# An antibody Fv against a plant Costars family protein

The surface this antibody covers is mostly loop: a stretch near the target's C-terminus that mixes acidic, polar and hydrophobic side chains, beside a helix bearing an arginine. The structures and binding effects below may be plausible, but all are computed, not measured.

Target: MNVEEEVGKLKEEIQRLGQQQPDGSYKVKFGVLFNDDRCANIFEALVGTLRAAKKRKFVTYDGELLLQGVHDNVEITLLPPVVAAA

Starting design: VH: DVHLQESGPGLVKPSQSLSLTCYVTGYSITRRYVWTWIRQFPGNKLEWMGYISFSGIIDYNPSLKNRISITRDTSKNQFFLKLNSVTAEDTASYYCAATRSIGESMIEYWGQGTTLTVSS VL: QIVLTQSPAIMSASPGEKVTLTCSASSTSLSQFLYWYQQKPGSSPKLWIYSASNLASGVPARFSGSGSGTSYSLTISSLEAEDGASYFCHQDRDLPFTFGGGTKLEIK

This is the structural model for those sequences.
């Protein structure tokens, strides 16, 4: 699976596991993503996919290389898509 | 258990490149862990230099970005540090380290370190 | 970059005393990104505390870590002779990852 496909699936999984915010963003803790069985089957390297998504400004979170068990409570925010005004 | 050992030339002349090898036994460097280089200057100040993760993610200290390269050879289970254009300010003890969490515990192994002197 | 300032730089204390070492971050809340390392002369550093307050494997229960925001402490409830070492705080929240200047703890 290439990085573009993994980033696309990451958005879907954050939407599934996270909570929608009033501004249309989604928030989920790193530990919730890391420990989810479906995510474990989709992503070869979840932290790498998160880094790629952050670089592309689809997600934001504190930190750089997140470590399971250490950074589980770090909140991942999926930013709302930029769309043209209706 | 993971064991790490640094190896390098001990002495390097200014303007040349230093090259260090971290020999890893007891675990595959592509399985887990973050594989890191850290140096300690005379006077005991520690500096994080950079890492290569098990999945191949690389980050460098921005102060070294144009001089540093971290690579690996997965068939030999080794990872490497190259630092170009060295000066006397690069004289330090160089450590490789491996970091991973298992469950609620964090595990970190360090090599014993190797001293590298930059001198005419 | 996040500057970590450790106080005091050098401390002397006797066995049985309570000892507290501090680490301050320049401007950024660290929380789970704050670590402590112990280093004895001639040896590499050892991970001592992670996520500000979690003891690494094998660390005696007399050690504790605390703090939030930009202010953190390592406390030894009853000092033992084997605790003489340098202690460094470290952060991996923002690149470059940084260490504090260290506190050298000397046993009287």
């Amino acid at each position: 699976m290439n990085v573009e496909e993994e980033v696309g699936k990451l958005k879907e999984e954050i939407q599934r596991l996270g909570q929608q915010q009033p501004d249309g963003s989604y928030k989920v803790k790193f530990g919730v993503l890391f420990n989810d069985d479906r995510c474990a089957n989709i992503f070869e390297a979840l932290v790498g996919t998160l880094r790629a998504a952050k670089k592309r400004k689809f997600v934001t979170y504190d930190g750089e290389l997140l470590l399971q068990g250490v950074h589980d409570n770090v909140e991942i925010t999926l930013l709302p898509p930029v769309v043209a005004a209706a | 258990d993971v064991h790490l050992q640094e190896s390098g030339p001990g002495l390097v002349k200014p303007s040349q490149s230093l090259s260090l090898t971290c020999y890893v036994t007891g675990y595959s460097i592509t399985r887990r862990y973050v594989w890191t280089w850290i140096r300690q200057f005379p006077g005991n100040k520690l500096e994080w230099m950079g890492y290569i993760s098990f999945s191949g993610i690389i980050d460098y200290n921005p102060s070294l970005k144009n001089r540093i390269s971290i690579t690996r050879d997965t068939s030999k289970n080794q990872f490497f540090l190259k630092l170009n254009s060295v000066t006397a300010e690069d004289t330090a003890s160089y450590y490789c380290a491996a970091t991973r969490s298992i469950g609620e515990s964090m595990i970190e192994y360090w090599g014993q370190g190797t001293t590298l002197t930059v001198s005419s | 970059q996040i500057v970590l300032t450790q106080s005091p730089a050098i401390m002397s204390a006797s066995p049985g005393e309570k000892v507290t070492l501090t680490c301050s971050a320049s401007s950024t809340s660290l929380s789970q990104f704050l670590y402590w390392y112990q280093q004895k002369p001639g040896s590499s550093p050892k991970l001592w505390i992670y996520s500000a307050s979690n003891l690494a494997s094998g660390v005696p229960a007399r050690f504790s870590g605390s703090g939030s925001g930009t202010s953190y402490s390592l406390t030894i409830s009853s000092l033992e002779a084997e605790d003489g070492a340098s202690y460094f705080c470290h952060q991996d929240r923002d690149l470059p990852f940084t260490f504090g200047g260290g506190t050298k703890l000397e046993i009287k």

Numbering is sequential along each chain, not by an antibody scheme. Binder residues are marked heavy or light; unmarked residues are the target's. Each trial mutates the incumbent, the best design so far.

## Trial 1: heavy S101→H/light F97→N

Problem: Heavy S101 (CDR-H3) hydrogen-bonds to the Q68 backbone, and light F97 (CDR-L3) rests against E64. In which direction do these mutations push predicted binding?

Solution: Sharply downward. No reliable pose emerges. Histidine may fit poorly, or asparagine may be too small and polar to replace the ring.

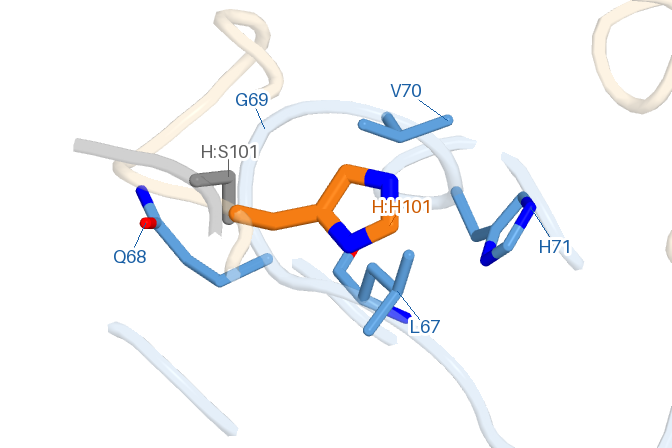
Heavy S101→H overlaid near L67–H71, with the old side chain gray, the new one orange and target residues blue. Here and below, any dashes link polar atoms that lie close in one sampled model; a bond that most other predictions lack is treated as absent in the text.

## Trial 2: heavy D59→N/G103→L

Problem: Heavy D59 (CDR-H2) forms a salt bridge with R51, and the backbone of heavy G103 (CDR-H3) hydrogen-bonds to Q68. How is the computed favourability of binding affected?

Solution: It falls steeply, leaving the complex unresolved. Asparagine lacks the bridge's charge, and leucine may crowd a turn suited to glycine.

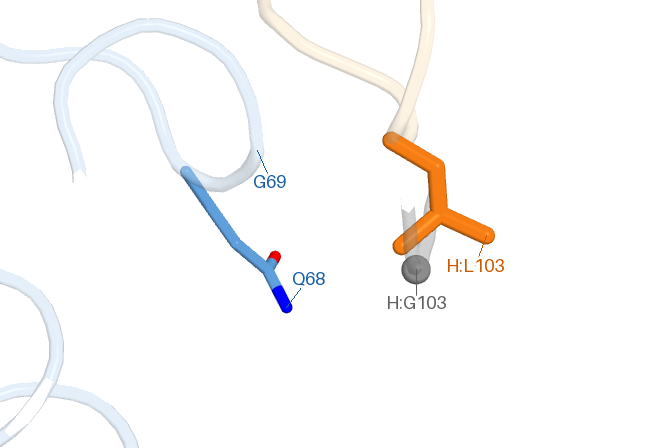
Heavy G103→L beside Q68 and G69.

## Trial 3: heavy S101→Q/M106→L/light F97→Y

Problem: Heavy S101 bonds to Q68, heavy M106 (CDR-H3) lies against V70, and light F97 meets E64. Is this set positive, negative or null for predicted affinity?

Solution: Positive, most likely; it becomes the incumbent. Heavy L106 keeps the hydrophobic contact with V70, while heavy Q101 only grazes Q68 and light Y97 grazes E64 and L65. These contacts do not explain the gain.

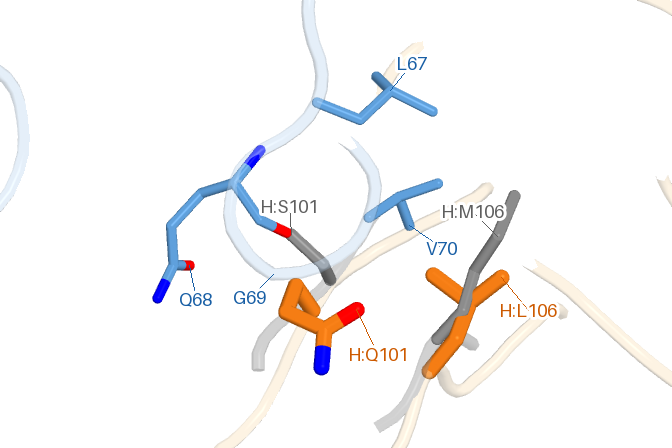
Heavy S101→Q/M106→L near L67–V70.

## Trial 4: heavy D59→A/light Y35→F

Problem: Heavy D59 pairs with R51. Light Y35 (CDR-L1) leans on V70 and hydrogen-bonds to H71. Where does this variant stand against the incumbent in predicted binding?

Solution: Far behind, without a dependable pose. Both the carboxylate and the hydroxyl are gone, and either loss could be responsible.

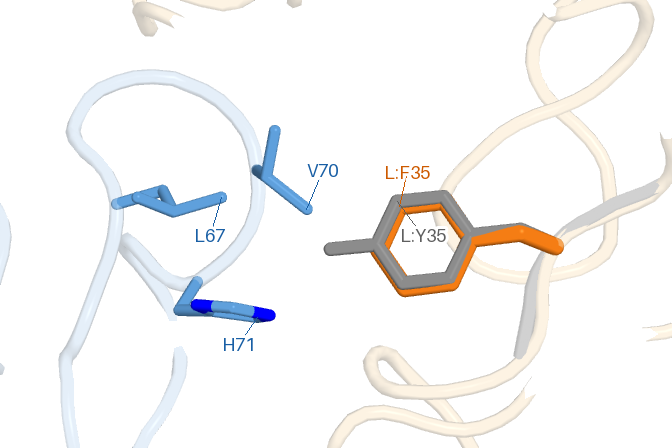
Light Y35→F overlaid near L67, V70 and H71.

## Trial 5: light R93→Q/Y97→R

Problem: In CDR-L3, light R93 forms a salt bridge with D62, and light Y97 brushes E64 and L65. Should we expect these mutations to improve the binder?

Solution: No, expect a large decline. The binder cannot be placed with confidence. An arginine at light 97 apparently cannot make up for losing both the ring and the D62 pairing.

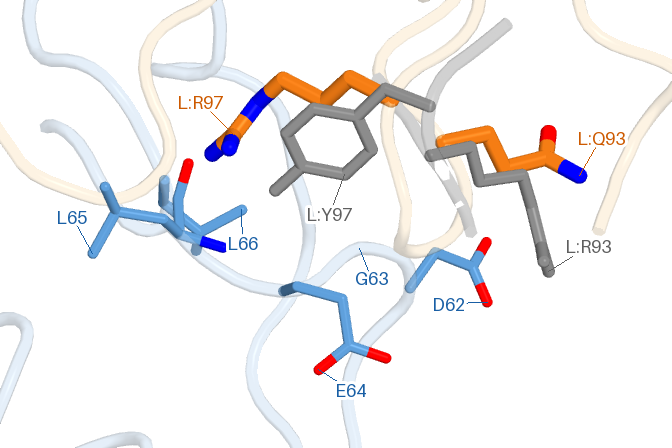
Light R93→Q/Y97→R overlaid near D62–L66.

## Trial 6: heavy Y33→E/S105→G

Problem: Neither heavy Y33 (CDR-H1) nor heavy S105 (CDR-H3) touches the target consistently. Which way does predicted binding move?

Solution: Upward, giving a new incumbent. Heavy E33 makes no steady contact, and heavy G105 skims L67 and V70. Heavy F54 now meets A45, and heavy L106 reaches L67. Glycine may let the loop settle closer, though neither mutation is tested alone.

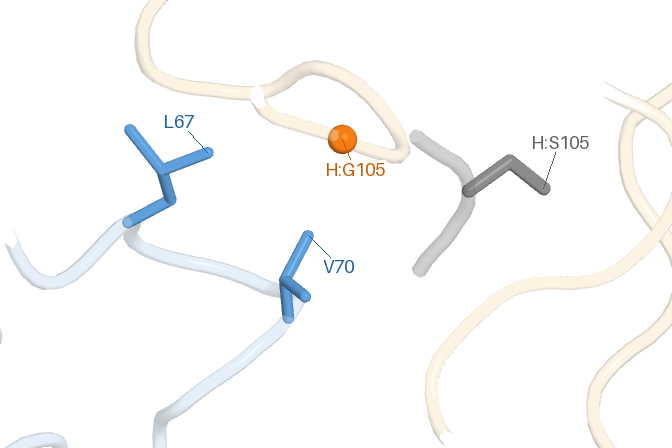
Heavy S105→G near L67 and V70, with the old binder overlaid.

## Trial 7: heavy F54→H/light R93→Y/Y97→P

Problem: Heavy F54 (CDR-H2) sits against A45, light R93 pairs with D62, and light Y97 brushes E64 and L65. What happens to the computed favourability of binding?

Solution: It drops heavily, and no credible pose remains. The missing salt bridge, a more polar ring by A45 or a proline distorting CDR-L3 could each contribute.

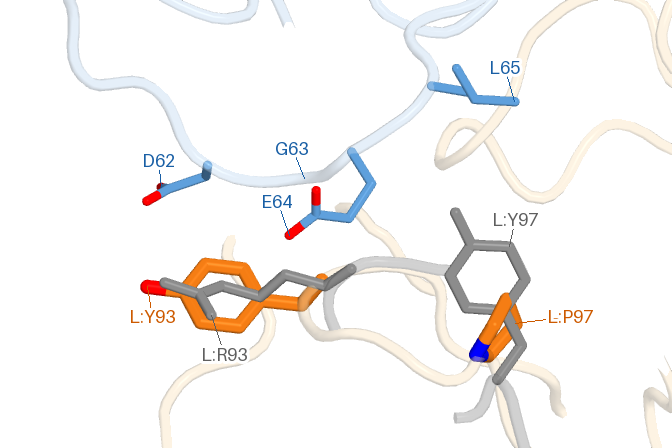
Light R93→Y/Y97→P overlaid near D62–L65.

## Trial 8: heavy I102→S/light L95→R

Problem: Heavy I102 (CDR-H3) grazes Q68, and light L95 (CDR-L3) rests on E64. Rate the pair as positive, negative or null for predicted affinity.

Solution: Null, most likely, so the incumbent stays. Heavy S102 has no steady contact. Light R95 adds a salt bridge and a backbone hydrogen bond to E64. However, the acidic heavy D59 and light D94 now lie near E64, and heavy F54 and L106 lose A45 and L67, respectively. The effects may cancel.

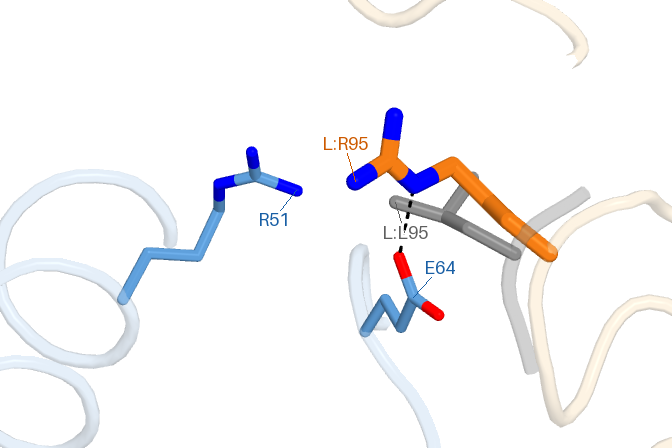
Light L95→R with R51 and E64.

## Trial 9: light D92→Y/Y97→R

Problem: Light D92 (CDR-L3) hydrogen-bonds to H71, and light Y97 skims E64 and L65. Is the variant predicted to be ahead of, behind or level with the incumbent?

Solution: Far behind; its placement is uncertain. A bulky tyrosine may disrupt the bond to H71, and arginine may be a poor substitute for the ring at light 97.

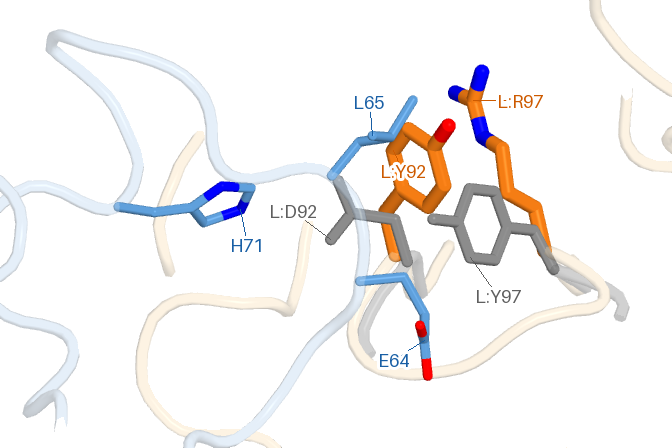
Light D92→Y/Y97→R overlaid near E64, L65 and H71.

## Trial 10: heavy G103→Q/light F33→Y

Problem: Heavy G103 skims Q68, G69 and V70. Light F33 (CDR-L1) nestles among D62, G63, L66, H71 and V74. If we introduce these mutations, should we expect improvement?

Solution: No, expect a steep decline. Heavy Q103 grazes only Q68, and heavy L106 loses L67. Light Y33 hydrogen-bonds to the D62 backbone but loses L66. Both sites may lack room for extra atoms.

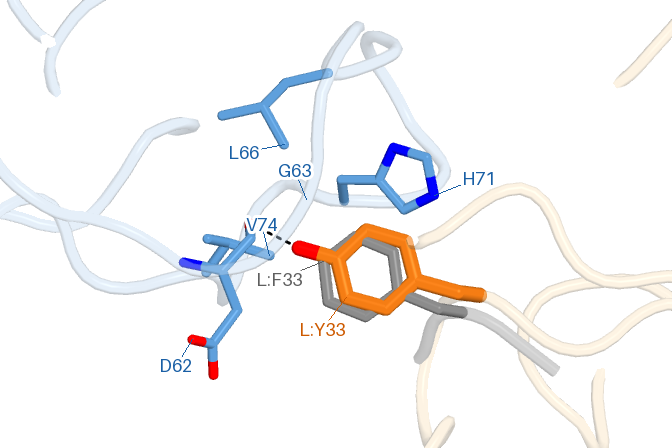
Light F33→Y among D62, G63, L66, H71 and V74.

## Trial 11: heavy S53→G/light F33→Y

Problem: Heavy S53 (CDR-H2) brushes L65, and light F33 fills its niche by L66 and V74. In which direction is binding predicted to go?

Solution: Far downward, with no trustworthy pose. A second setback with light Y33 suggests its hydroxyl is unwelcome, although glycine could also loosen CDR-H2.

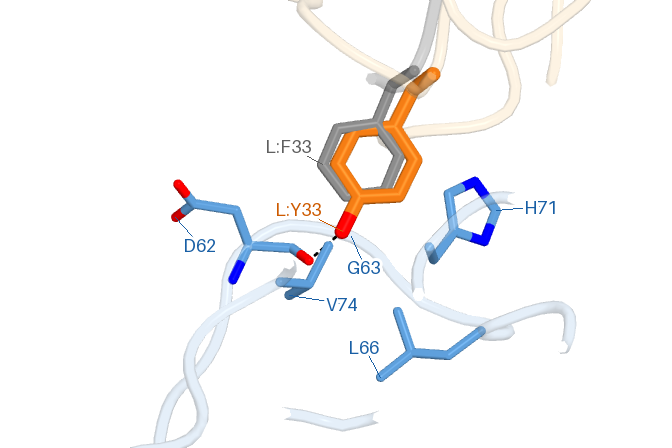
Light F33→Y beside D62, G63, L66, H71 and V74.

## Trial 12: heavy I102→S/I107→K

Problem: In CDR-H3, heavy I102 grazes Q68, while heavy I107 has no steady target contact. How does the computed favourability of binding respond?

Solution: It goes up, and this variant becomes the incumbent. Heavy S102 skims Q68 and G69; heavy K107 makes no lasting contact. Heavy I57 gains L65 and light Q32 hydrogen-bonds to the V74 backbone, while heavy F54 and L106 lose A45 and L67, respectively. The benefit may be indirect, through loop shape.

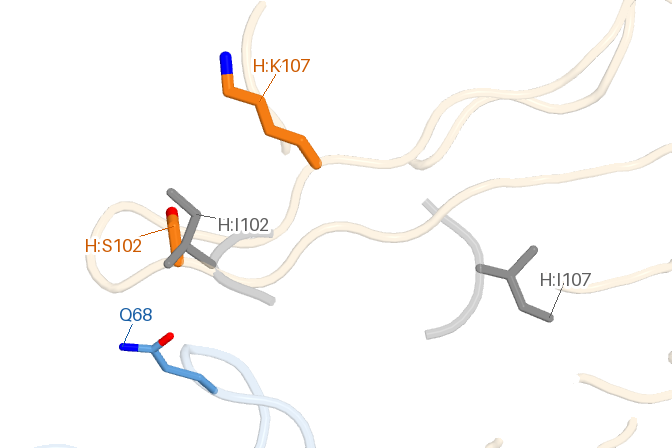
Heavy I102→S/I107→K with Q68.

## Trial 13: heavy S55→R/S102→G/light R93→Y

Problem: Heavy S55 (CDR-H2) brushes A45, heavy S102 skims Q68 and G69, and light R93 pairs with D62. How would you rate this set for predicted affinity?

Solution: Strongly negative, most likely. Heavy R55 lies against E44 and A45, bonding to the E44 backbone, while heavy G102 loses contact. Light Y93 hydrogen-bonds to D62, probably a poor trade for a salt bridge. Heavy I57 also loses R51, and light L95 loses E64.

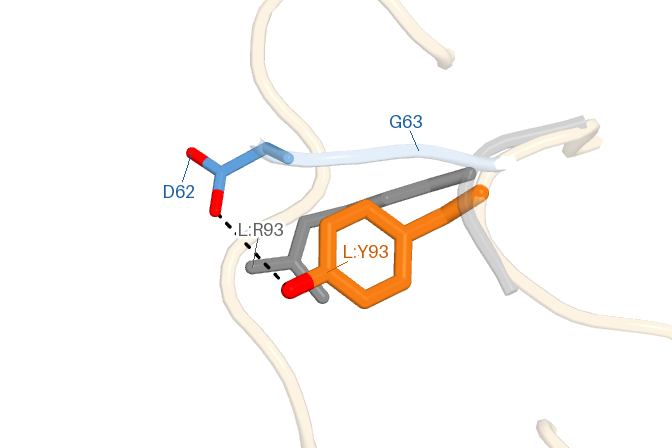
Light R93→Y beside D62 and G63.

## Trial 14: heavy R32→I/light R93→E/Y97→R

Problem: Heavy R32 (CDR-H1) rests on F34, light R93 pairs with D62, and light Y97 now lies against E64. Where does the variant stand in predicted binding?

Solution: Far behind the incumbent. Heavy I32 loses F34, light R97 only grazes L65, and heavy S53 replaces heavy I57 against L65. Light E93 makes a backbone hydrogen bond with G63 but brings its negative charge near D62, where repulsion is likely.

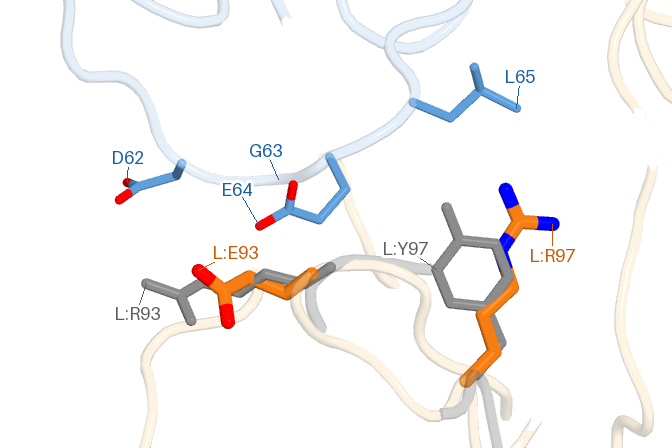
Light R93→E/Y97→R near D62–L65.

## Trial 15: heavy R32→T/light S51→G

Problem: Heavy R32 contacts F34. Light S51 (CDR-L2) touches V70 and hydrogen-bonds to its backbone. Should we expect a better binder?

Solution: No, expect a large decline. Heavy T32 loses F34, and light G51 merely skims L67 and V70. The pose shifts: CDR-H2 picks up V3, G48 and K55, while heavy V34, Y51 and I57 all leave L65. The replaced residues may help hold the binder's orientation.

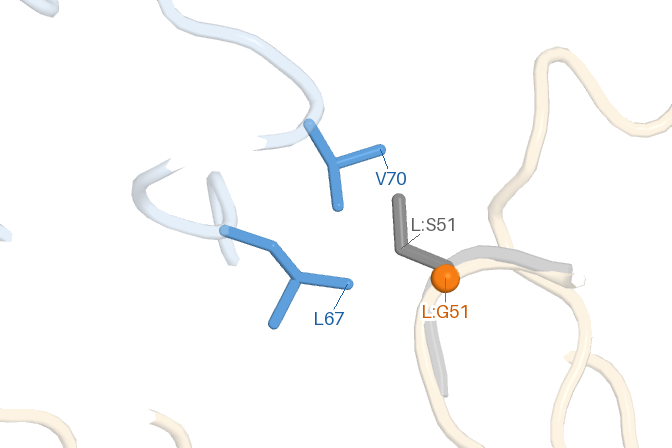
Light S51→G near L67 and V70, with the old binder overlaid.

## Trial 16: heavy R100→V/light S51→G

Problem: Heavy R100 (CDR-H3) has no steady target contact, and light S51 bonds to V70. Which way do these mutations push predicted binding?

Solution: Steeply downward, with no convincing pose. Glycine lacks serine's hydrogen-bonding hydroxyl, and heavy R100 may support its loop's shape.

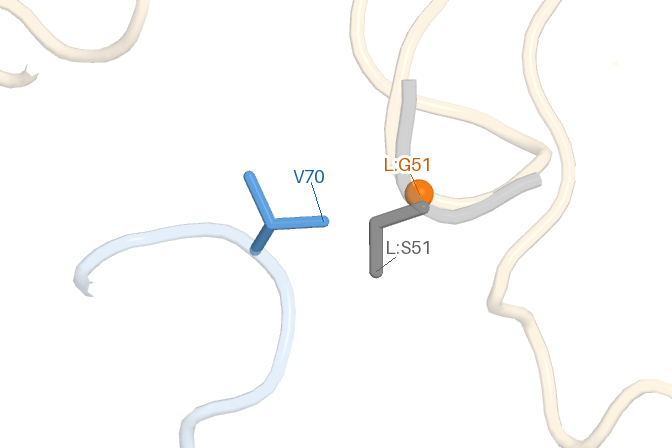
Light S51→G overlaid beside V70.

## Trial 17: heavy S55→D/R100→V/light S51→G

Problem: Heavy S55 brushes A45, heavy R100 makes no steady contact, and light S51 bonds to V70. How is the computed favourability of binding affected?

Solution: It goes down, though less than in trial 16. Heavy D55 settles against A45, heavy V100 makes no steady contact, and light G51 only grazes V70. Heavy D55 is the sole difference from that trial, so it seems to offset some of the loss.

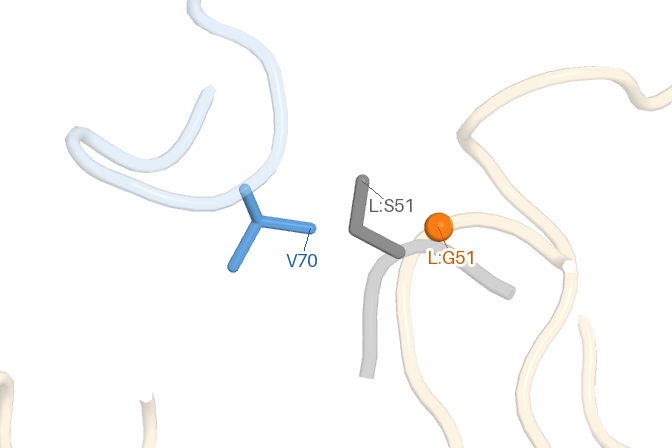
Light S51→G beside V70.

## The final design

The best design is the incumbent from trial 12, carrying heavy Y33→E/S101→Q/I102→S/S105→G/M106→L/I107→K/light F97→Y. It is predicted to bind far better than the start, with a confidently modelled interface.

Final design: VH: DVHLQESGPGLVKPSQSLSLTCYVTGYSITRREVWTWIRQFPGNKLEWMGYISFSGIIDYNPSLKNRISITRDTSKNQFFLKLNSVTAEDTASYYCAATRQSGEGLKEYWGQGTTLTVSS VL: QIVLTQSPAIMSASPGEKVTLTCSASSTSLSQFLYWYQQKPGSSPKLWIYSASNLASGVPARFSGSGSGTSYSLTISSLEAEDGASYFCHQDRDLPYTFGGGTKLEIK

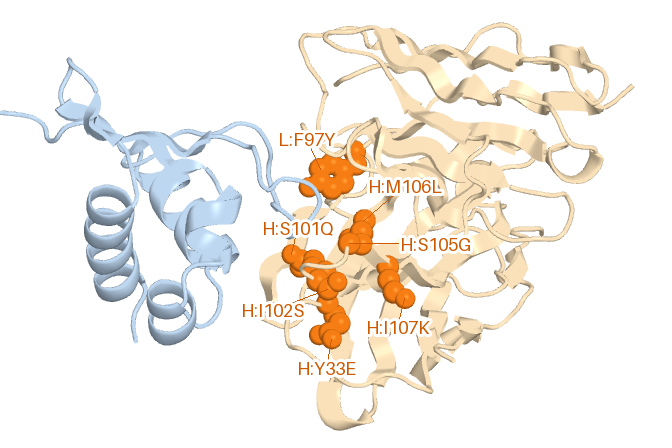
The final complex, target pale blue and binder pale orange, with mutated side chains as orange spheres.

## What this target wants

The predictions favor complementary charges at two sites: an acid at heavy 59 for R51, and arginine at light 93 for D62. They favor hydrophobic cover for L65 from heavy V34, Y51 and I57, and for V70 from heavy L106 and light Y35 and Y50. Phenylalanine suits the niche at light 33, an aromatic ring at light 97 suits E64, and heavy R32 lies against F34.

Polar side chains complete the modelled interface. Light Y35 and D92 hydrogen-bond to H71, while heavy Q101, light S51 and light Q32 bond to the target backbone at Q68, V70 and N73/V74, respectively.

Since mutations always come in groups, individual effects remain inferences. Still, the predictions argue against removing either salt bridge, enlarging heavy G103, adding a hydroxyl to light F33, or stripping light 51 or 97 of its hydroxyl or ring. A new salt bridge to E64 brings no net predicted gain. Every predicted improvement includes changes in CDR-H3 and leaves the established charge pairs in place.